Reading the interface of a minibinder for a Vibrio antitoxin protein

The target, an antitoxin Xre/MbcA/ParS toxin-binding domain-containing protein from Vibrio: MCKSNHKVPSDFYNYKTLEIIRLGLSTDYFYFAKEELQLSKRELSRLIGLNINSTLKLEGKNGRLPPKSSEKLLMILDLLQQLDSYFGERETSLKWLKKPNIFTGNMPPLSVCDTAVGINLVANEITLLKYGLTA

The starting binder, 64 residues long: SERERRERTARKLNVVLRHLQHAIFVLEELVEKGRVPNPKAIRRVIRSLERAYDIVYREWEALQ

Backbone model:
Amino acid sequence: MCKSNHKVPSDFYNYKTLEIIRLGLSTDYFYFAKEELQLSKRELSRLIGLNINSTLKLEGKNGRLPPKSSEKLLMILDLLQQLDSYFGERETSLKWLKKPNIFTGNMPPLSVCDTAVGINLVANEITLLKYGLTA
Amino acid sequence: SERERRERTARKLNVVLRHLQHAIFVLEELVEKGRVPNPKAIRRVIRSLERAYDIVYREWEALQ
Repeated sequence: MCKSNHKVPSDFYNYKTLEIIRLGLSTDYFYFAKEELQLSKRELSRLIGLNINSTLKLEGKNGRLPPKSSEKLLMILDLLQQLDSYFGERETSLKWLKKPNIFTGNMPPLSVCDTAVGINLVANEITLLKYGLTA
Repeated sequence: SERERRERTARKLNVVLRHLQHAIFVLEELVEKGRVPNPKAIRRVIRSLERAYDIVYREWEALQ
């Protein structure tokens, strides 16, 4: 079954994305993202700043993630979408995100995405890869 | 100034390191997925890139 309502907006930086973040992503969206990133529930909760008990509490029918966690999750999935476009294969994108890299000081790029600065560092590196050695 | 020149050199070496590491990553993926006609030749290229990376890394590290 296609879950098209779980797509990252193709035009990420617009007011509709802001509205989605302020409403909060659904509990269903959390589990969708968990499968997309191939993380455990605990790993994803930690990455986006959710307490594991809070995540369990949100498993109710109408549960919503806090706006801060929702924003972080959407930003990370936007990075994954950019990598997919670049590599052409999800498995390769995930391997890149999970393998230690010099630009993050030998940390996996995904592991630094627990901060806004880290997310921006990863976004900048993706731009470098796409456009090569620019002076 | 000498400090400014050193800092520019370090930044350029850091960019080279990031590209070398990425080239190694892509080649390793292509070999692993069976996408290259001569994987033994590509593995030799990977090893050469790894040696080049180590040399550039030491130069970059020396400027820190």

The site combines a hydrophobic surface, including target F87, W96, I102, F103, L128 and L129, with charged residues such as E89, K95, K99 and E125. The binder lays the first of its two helices across it. Below, residues numbered up to 64 are the binder's, and all higher numbers are the target's.

All structures and effects on binding are computed estimates, untested by experiment. Each step edits the template, the best design so far, which is replaced only when a variant scores above it.

Problem 1. What does R44→N do in the second helix?

Solution. The variant scores about level with the template. Neither side chain keeps a steady hold on the target, which probably explains why the charge is dispensable.

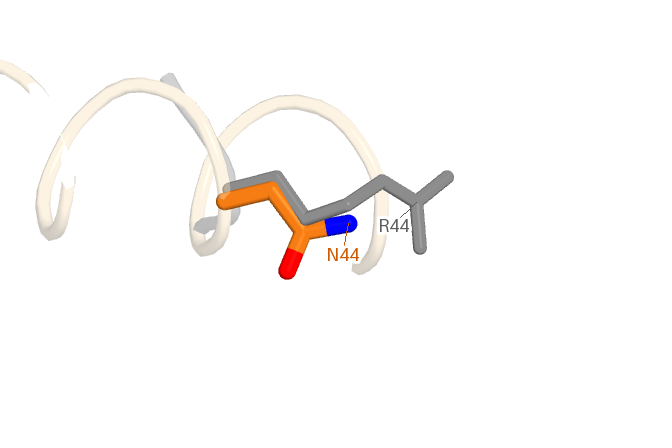
R44→N, with no target residue near enough to draw; close-ups show old side chains in gray, new ones in orange and target residues in blue. In every panel, a dashed line is a polar contact in that particular model; the text follows the consensus of the predictions, so the two can differ.

Problem 2. How do R18→Y, F25→L and Y57→N fare together?

Solution. They score far below the template, and the binder cannot be placed reliably. In the template, R18 pairs with target E125 and lies against I102, F103 and L128; F25 nestles among F87, T92, K95, W96 and K99; and Y57 meets I102. Tyrosine lacks arginine's charge and leucine fills less space than phenylalanine, but the effects cannot be separated.

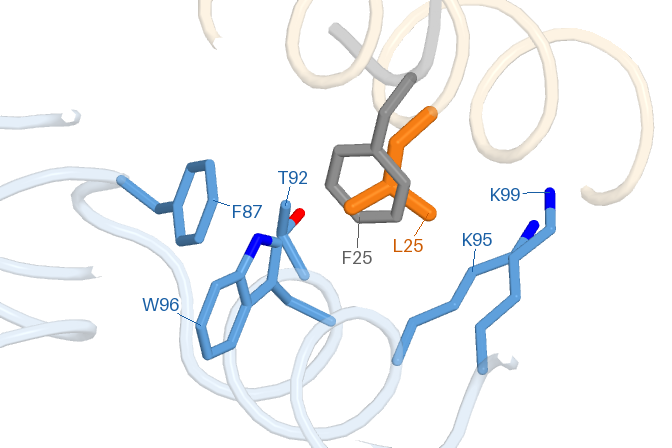
F25→L with target F87, T92, K95, W96 and K99.

Problem 3. What follows from L17→W, Q21→H, E28→A and K33→N?

Solution. This step scores far below the template, with no trustworthy pose. L17 only grazes target I102, but Q21 hydrogen-bonds to that residue's backbone, E28 pairs with K99, and K33 with E89 and E91. Disturbing these polar links together may be too much.

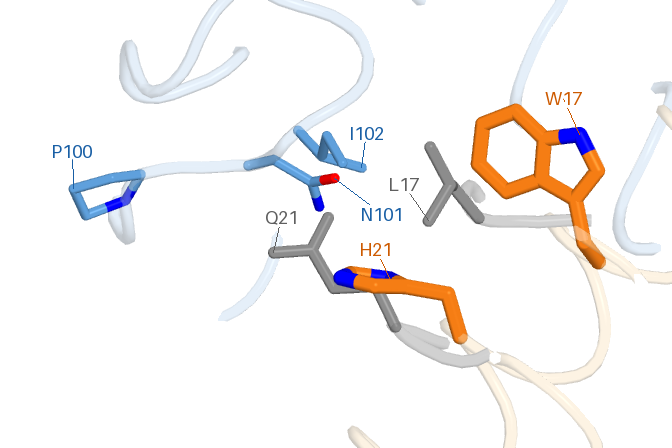
Q21→H and L17→W beside target P100, N101 and I102.

Problem 4. Where do L17→E, E32→P and R35→K leave the design?

Solution. It scores below the template. K35 preserves the salt bridge to target E89, and position 17 still just brushes I102. P32 loses the bridge to K95, and neighboring K33 loses its bridge to E91, perhaps because proline distorts the helix end.

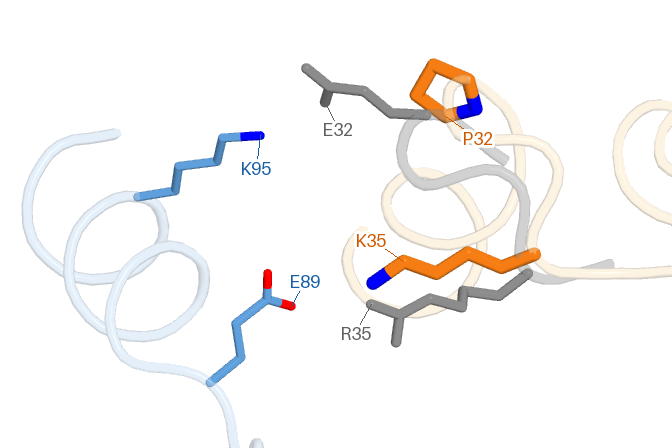
R35→K and E32→P with target E89 and K95.

Problem 5. What is the effect of E50→Q?

Solution. Variant and template score about the same. Position 50 has no lasting target contact, charged or neutral. Elsewhere, H22 switches its hydrogen bond from target Y86 to E125 without evident benefit.

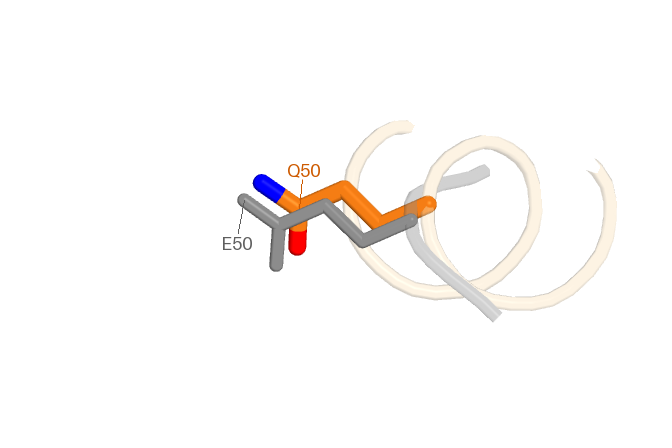
E50→Q, with no target residue close enough to show.

Problem 6. How does the design respond to R18→H, V26→A and E29→R?

Solution. It scores far below the template, and its placement becomes uncertain. V26 only skims target F87. Histidine, short and mostly neutral, is unlikely to replace R18's bridge to E125, while R29 puts a positive charge where E29 pairs with K95. Either could contribute.

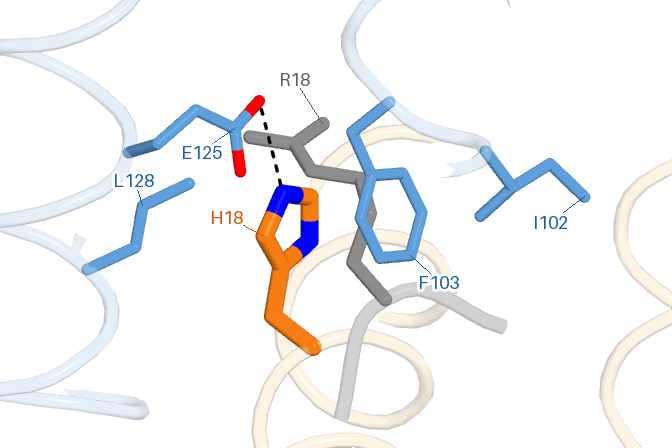
R18→H among target I102, F103, E125 and L128.

Problem 7. What comes of L17→F, E32→L and Y57→F?

Solution. Together they score below the template. F17 rests more fully on target I102 than leucine does, and F57 keeps tyrosine's contact there, but L32 gives up the salt bridge to K95. The added hydrophobic contact apparently does not offset the other changes.

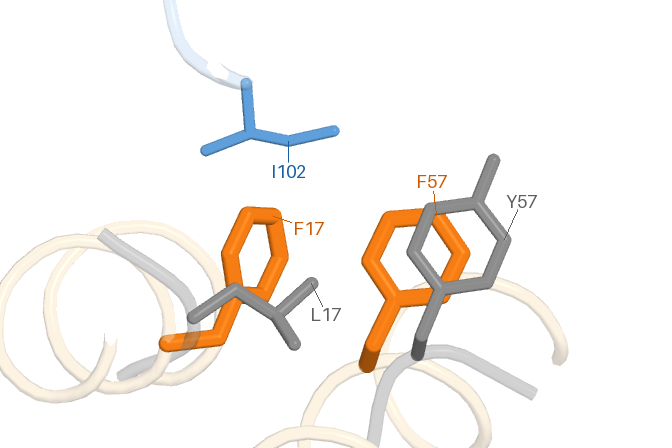
Y57→F and L17→F around target I102.

Problem 8. What happens with R18→S and Y53→I?

Solution. The pair scores far below the template and yields no dependable pose. Y53 hardly reaches target I102, so suspicion falls on S18, which has neither arginine's charge for E125 nor its length for covering the nearby hydrophobic residues.

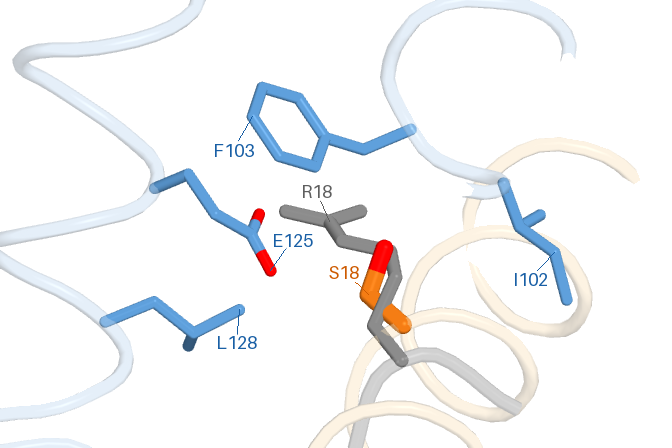
R18→S with target I102, F103, E125 and L128.

Problem 9. How do E29→N and E32→D compare with the template?

Solution. They score roughly even with it. N29 retains the hydrogen bond to target T92 but drops the bridge to K95, while D32 still pairs with K95. One acidic partner may be enough for that lysine.

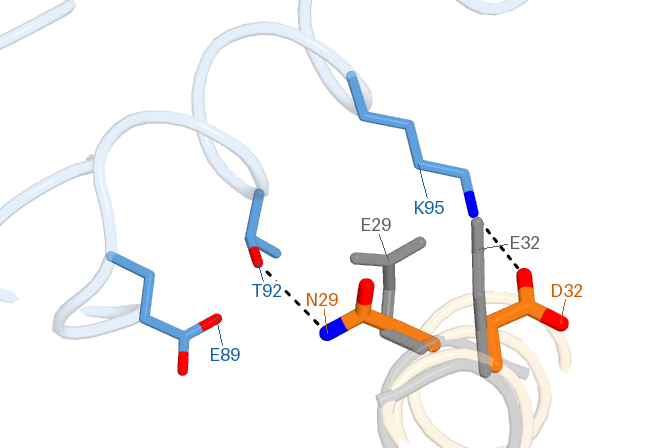
E29→N and E32→D near target E89, T92 and K95.

Problem 10. What does H19→L do on its own?

Solution. It scores above the template and is carried forward. H19 lies against target L128, G132 and L133, whereas L19 shows no steady contact here, so the contacts do not explain the gain. Later models place L19 against L128 and L133, suggesting that a nonpolar side chain suits this patch.

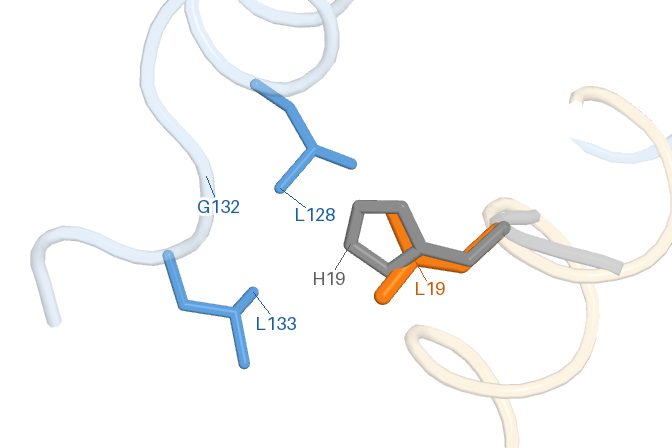
H19→L beside target L128, G132 and L133.

Problem 11. What results from V16→A, V26→I, R44→N and R51→Q?

Solution. The variant scores above the template, and all four edits are kept. Isoleucine, a carbon larger than valine, now reaches the ring of target F87. The other edited positions make no steady contact before or after, so I26 is a plausible but unproven source of the gain.

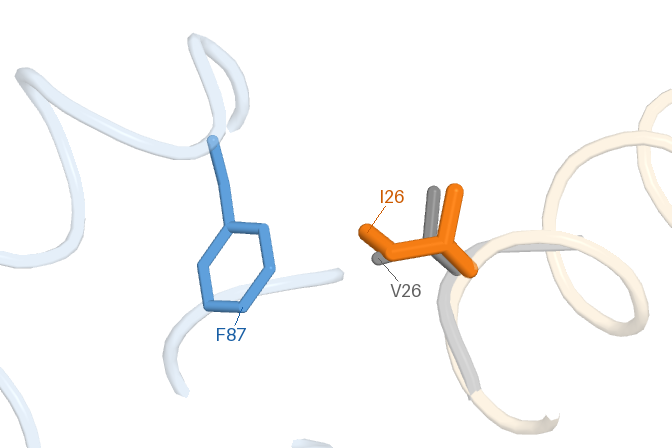
V26→I next to target F87.

Problem 12. How do L17→F, Q21→H, F25→R and E28→D fare?

Solution. They score far below the template, with no reliable binding position. R25 brings a charge to where phenylalanine sits against target F87 and W96, a likely mismatch. Q21's bond to the I102 backbone and E28's bridge to K99 are also at risk.

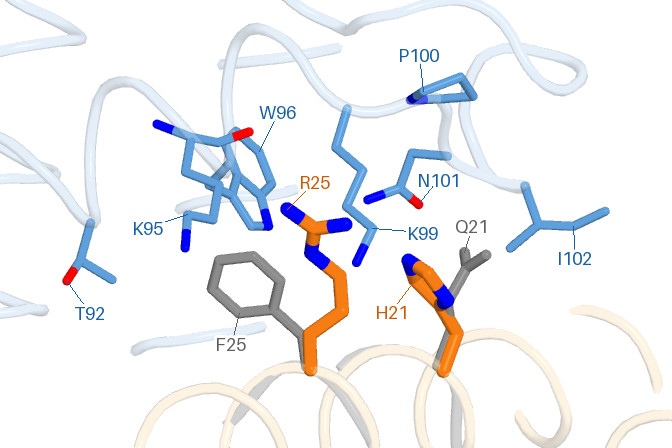
F25→R and Q21→H, laid onto the template's pose, with target T92, K95, W96 and K99 through I102.

Problem 13. Where do R18→F and E29→N place the design?

Solution. It scores far below the template. F18 extends the packing to target W96 and L129 but cannot form the salt bridge to E125, and N29 loses the bridge to K95. Since E29→N is tolerated in step 9, albeit in another setting, losing arginine looks the likelier cause.

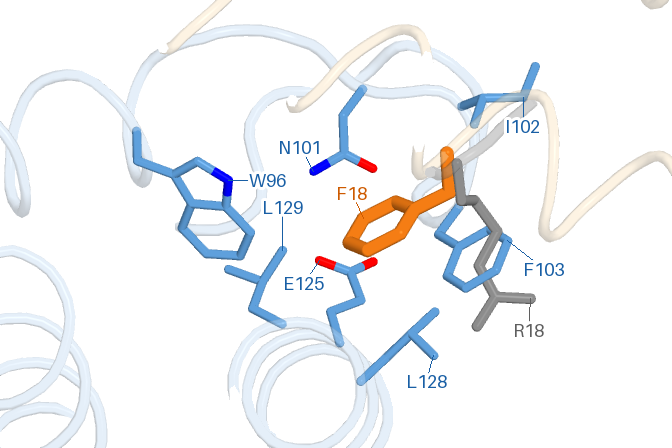
R18→F among target W96, I102, F103, E125, L128 and L129.

Problem 14. What follows from V15→D and L19→H?

Solution. This step scores below the template. V15 and L19 both touch target L133; D15 loses that contact and H19 keeps only L128. Polar replacements seem poorly suited to these leucines, consistent with step 10.

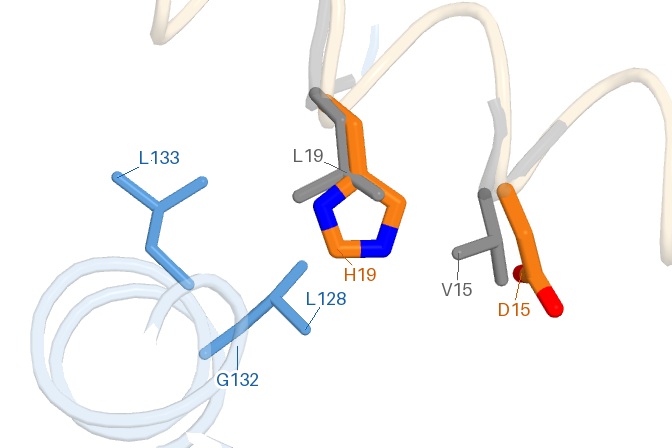
L19→H and V15→D with target L128, G132 and L133.

Problem 15. What about L19→F alone?

Solution. Phenylalanine scores below leucine. It meets target L128 but not L133, while V15 also leaves L133 and R18 leaves L128. Shape evidently matters here as well as hydrophobicity, and the ring may fit poorly.

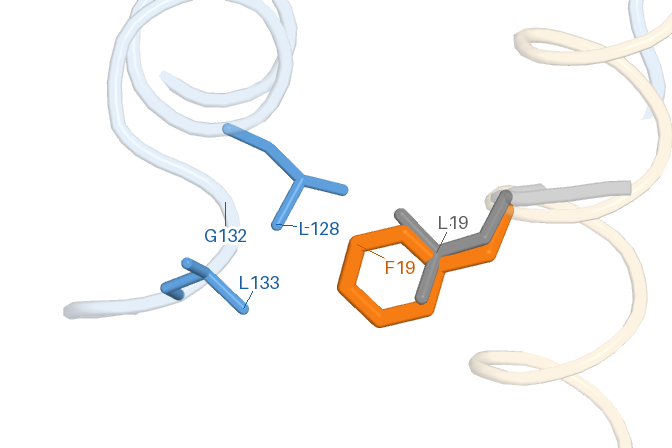
L19→F beside target L128, G132 and L133.

Problem 16. How does the design respond to A10→E, H22→Y and Y53→T?

Solution. It scores above the template and replaces it. H22 hydrogen-bonds to target Y86; Y22 instead bonds to N101 and E125 and leans on W96. The pose shifts, and binder N38 gains a bond to the Y86 backbone. E10 and T53 make no steady contact, yet no single edit can be credited.

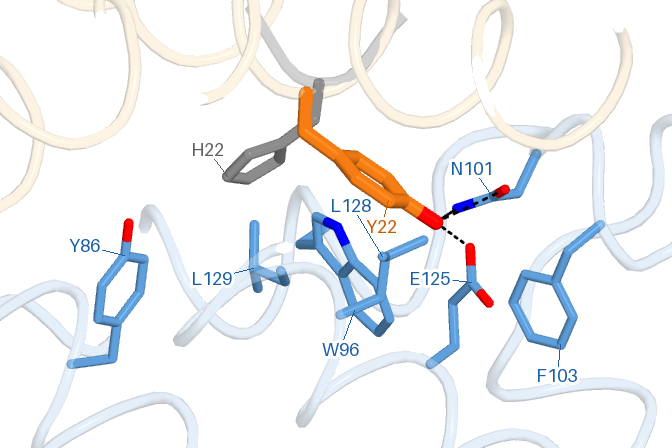
H22→Y among target Y86, W96, N101, E125 and L129.

Problem 17. What comes of Q21→D, A41→G and R47→L?

Solution. The set scores far below the template. Aspartate lacks glutamine's reach and amide donor, and the bonds to target N101 and the I102 backbone disappear. L47 loses arginine's bond to the K130 backbone and its contact with Y131, while G41 loses a glancing touch on Y86. The missing hydrogen bonds probably matter most.

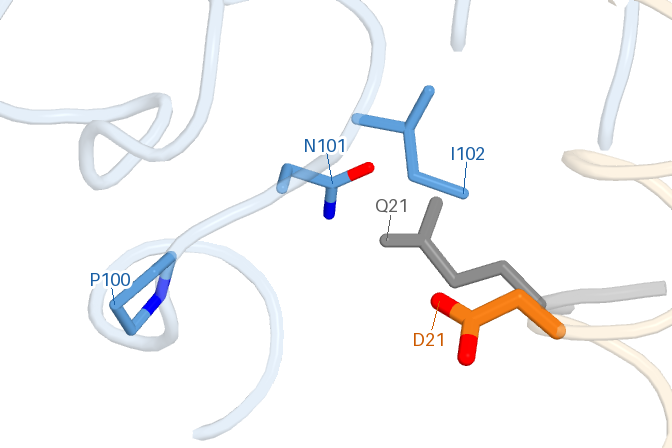
Q21→D with target P100, N101 and I102.

Problem 18. What happens with Y22→H and S48→D?

Solution. The pair scores above the template and is adopted. H22 gives up tyrosine's contacts with target W96 and N101, keeps the bond to E125, and lies against L128 and L129. R47 gains a bond to the L129 backbone. D48 has no steady partner, but its presence prevents a clean comparison of histidine with tyrosine.

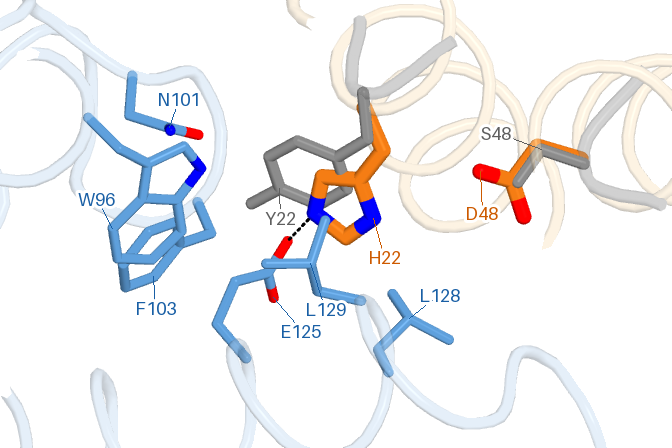
Y22→H and S48→D with target W96, N101, E125, L128 and L129.

Problem 19. What is the effect of E29→D and R47→K?

Solution. The variant scores far below the template, although both charges are conserved. R47 bonds to the backbone of target L129, K130 and Y131; lysine, lacking the branched guanidinium group, holds none of them. D29 keeps its links to T92 and K95 but sits near the like-charged E89. Both changes may hurt.

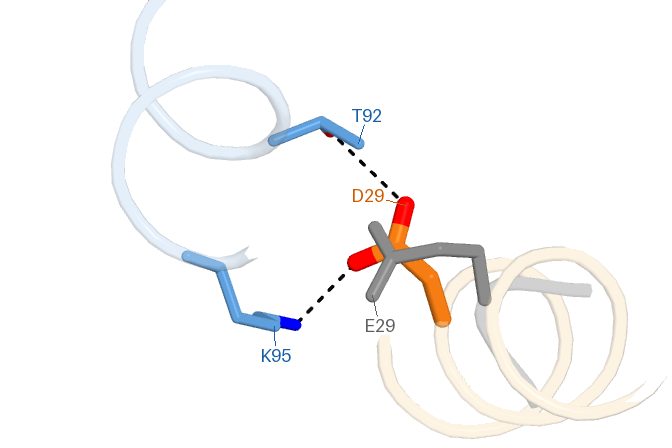
E29→D beside target T92 and K95.

The best design comes from step 18 and scores far above the start, with a confidently predicted interface. It carries A10→E, V16→A, H19→L, V26→I, R44→N, S48→D, R51→Q and Y53→T.

Its sequence: SERERRERTERKLNVALRLLQHAIFILEELVEKGRVPNPKAIRNVIRDLEQATDIVYREWEALQ

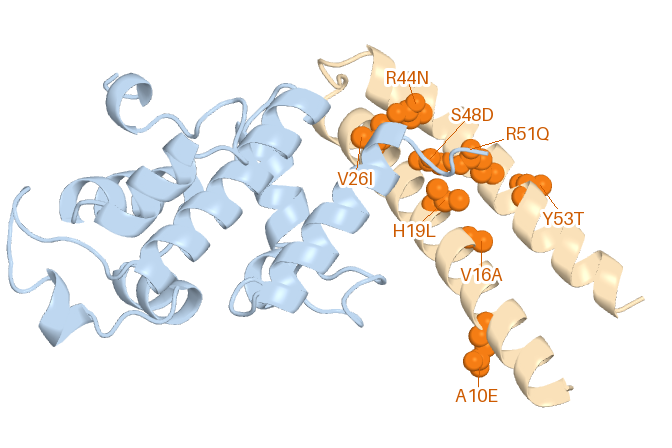
The final complex, with the target pale blue, the binder pale orange and side chains that differ from the start as orange spheres.

The predictions favor a first helix with fitted hydrophobic side chains: F25 against target F87 and W96, I26 against F87, and V15 and L19 at the L128 and L133 patch. Among these they favor specific polar partners: R18 for target E125, Q21 for the I102 backbone, and a hydrogen-bonding ring, histidine or tyrosine, at 22. Binder acids at 28, 29 and 32 face target K99 and K95, while K33 and R35 face E91 and E89. In the final model, N38 and N44 also bond to target Y86, and R47 and Q51 to the backbone near the target's C-terminus.

The predictions disfavor histidine or phenylalanine at 19. On the evidence of combined edits, they also disfavor replacing R18, Q21, F25 or R47, placing an acid at 15, and removing the acid at 32. Neither broader packing nor a conserved charge can be expected to make up for a lost, well-placed polar bond.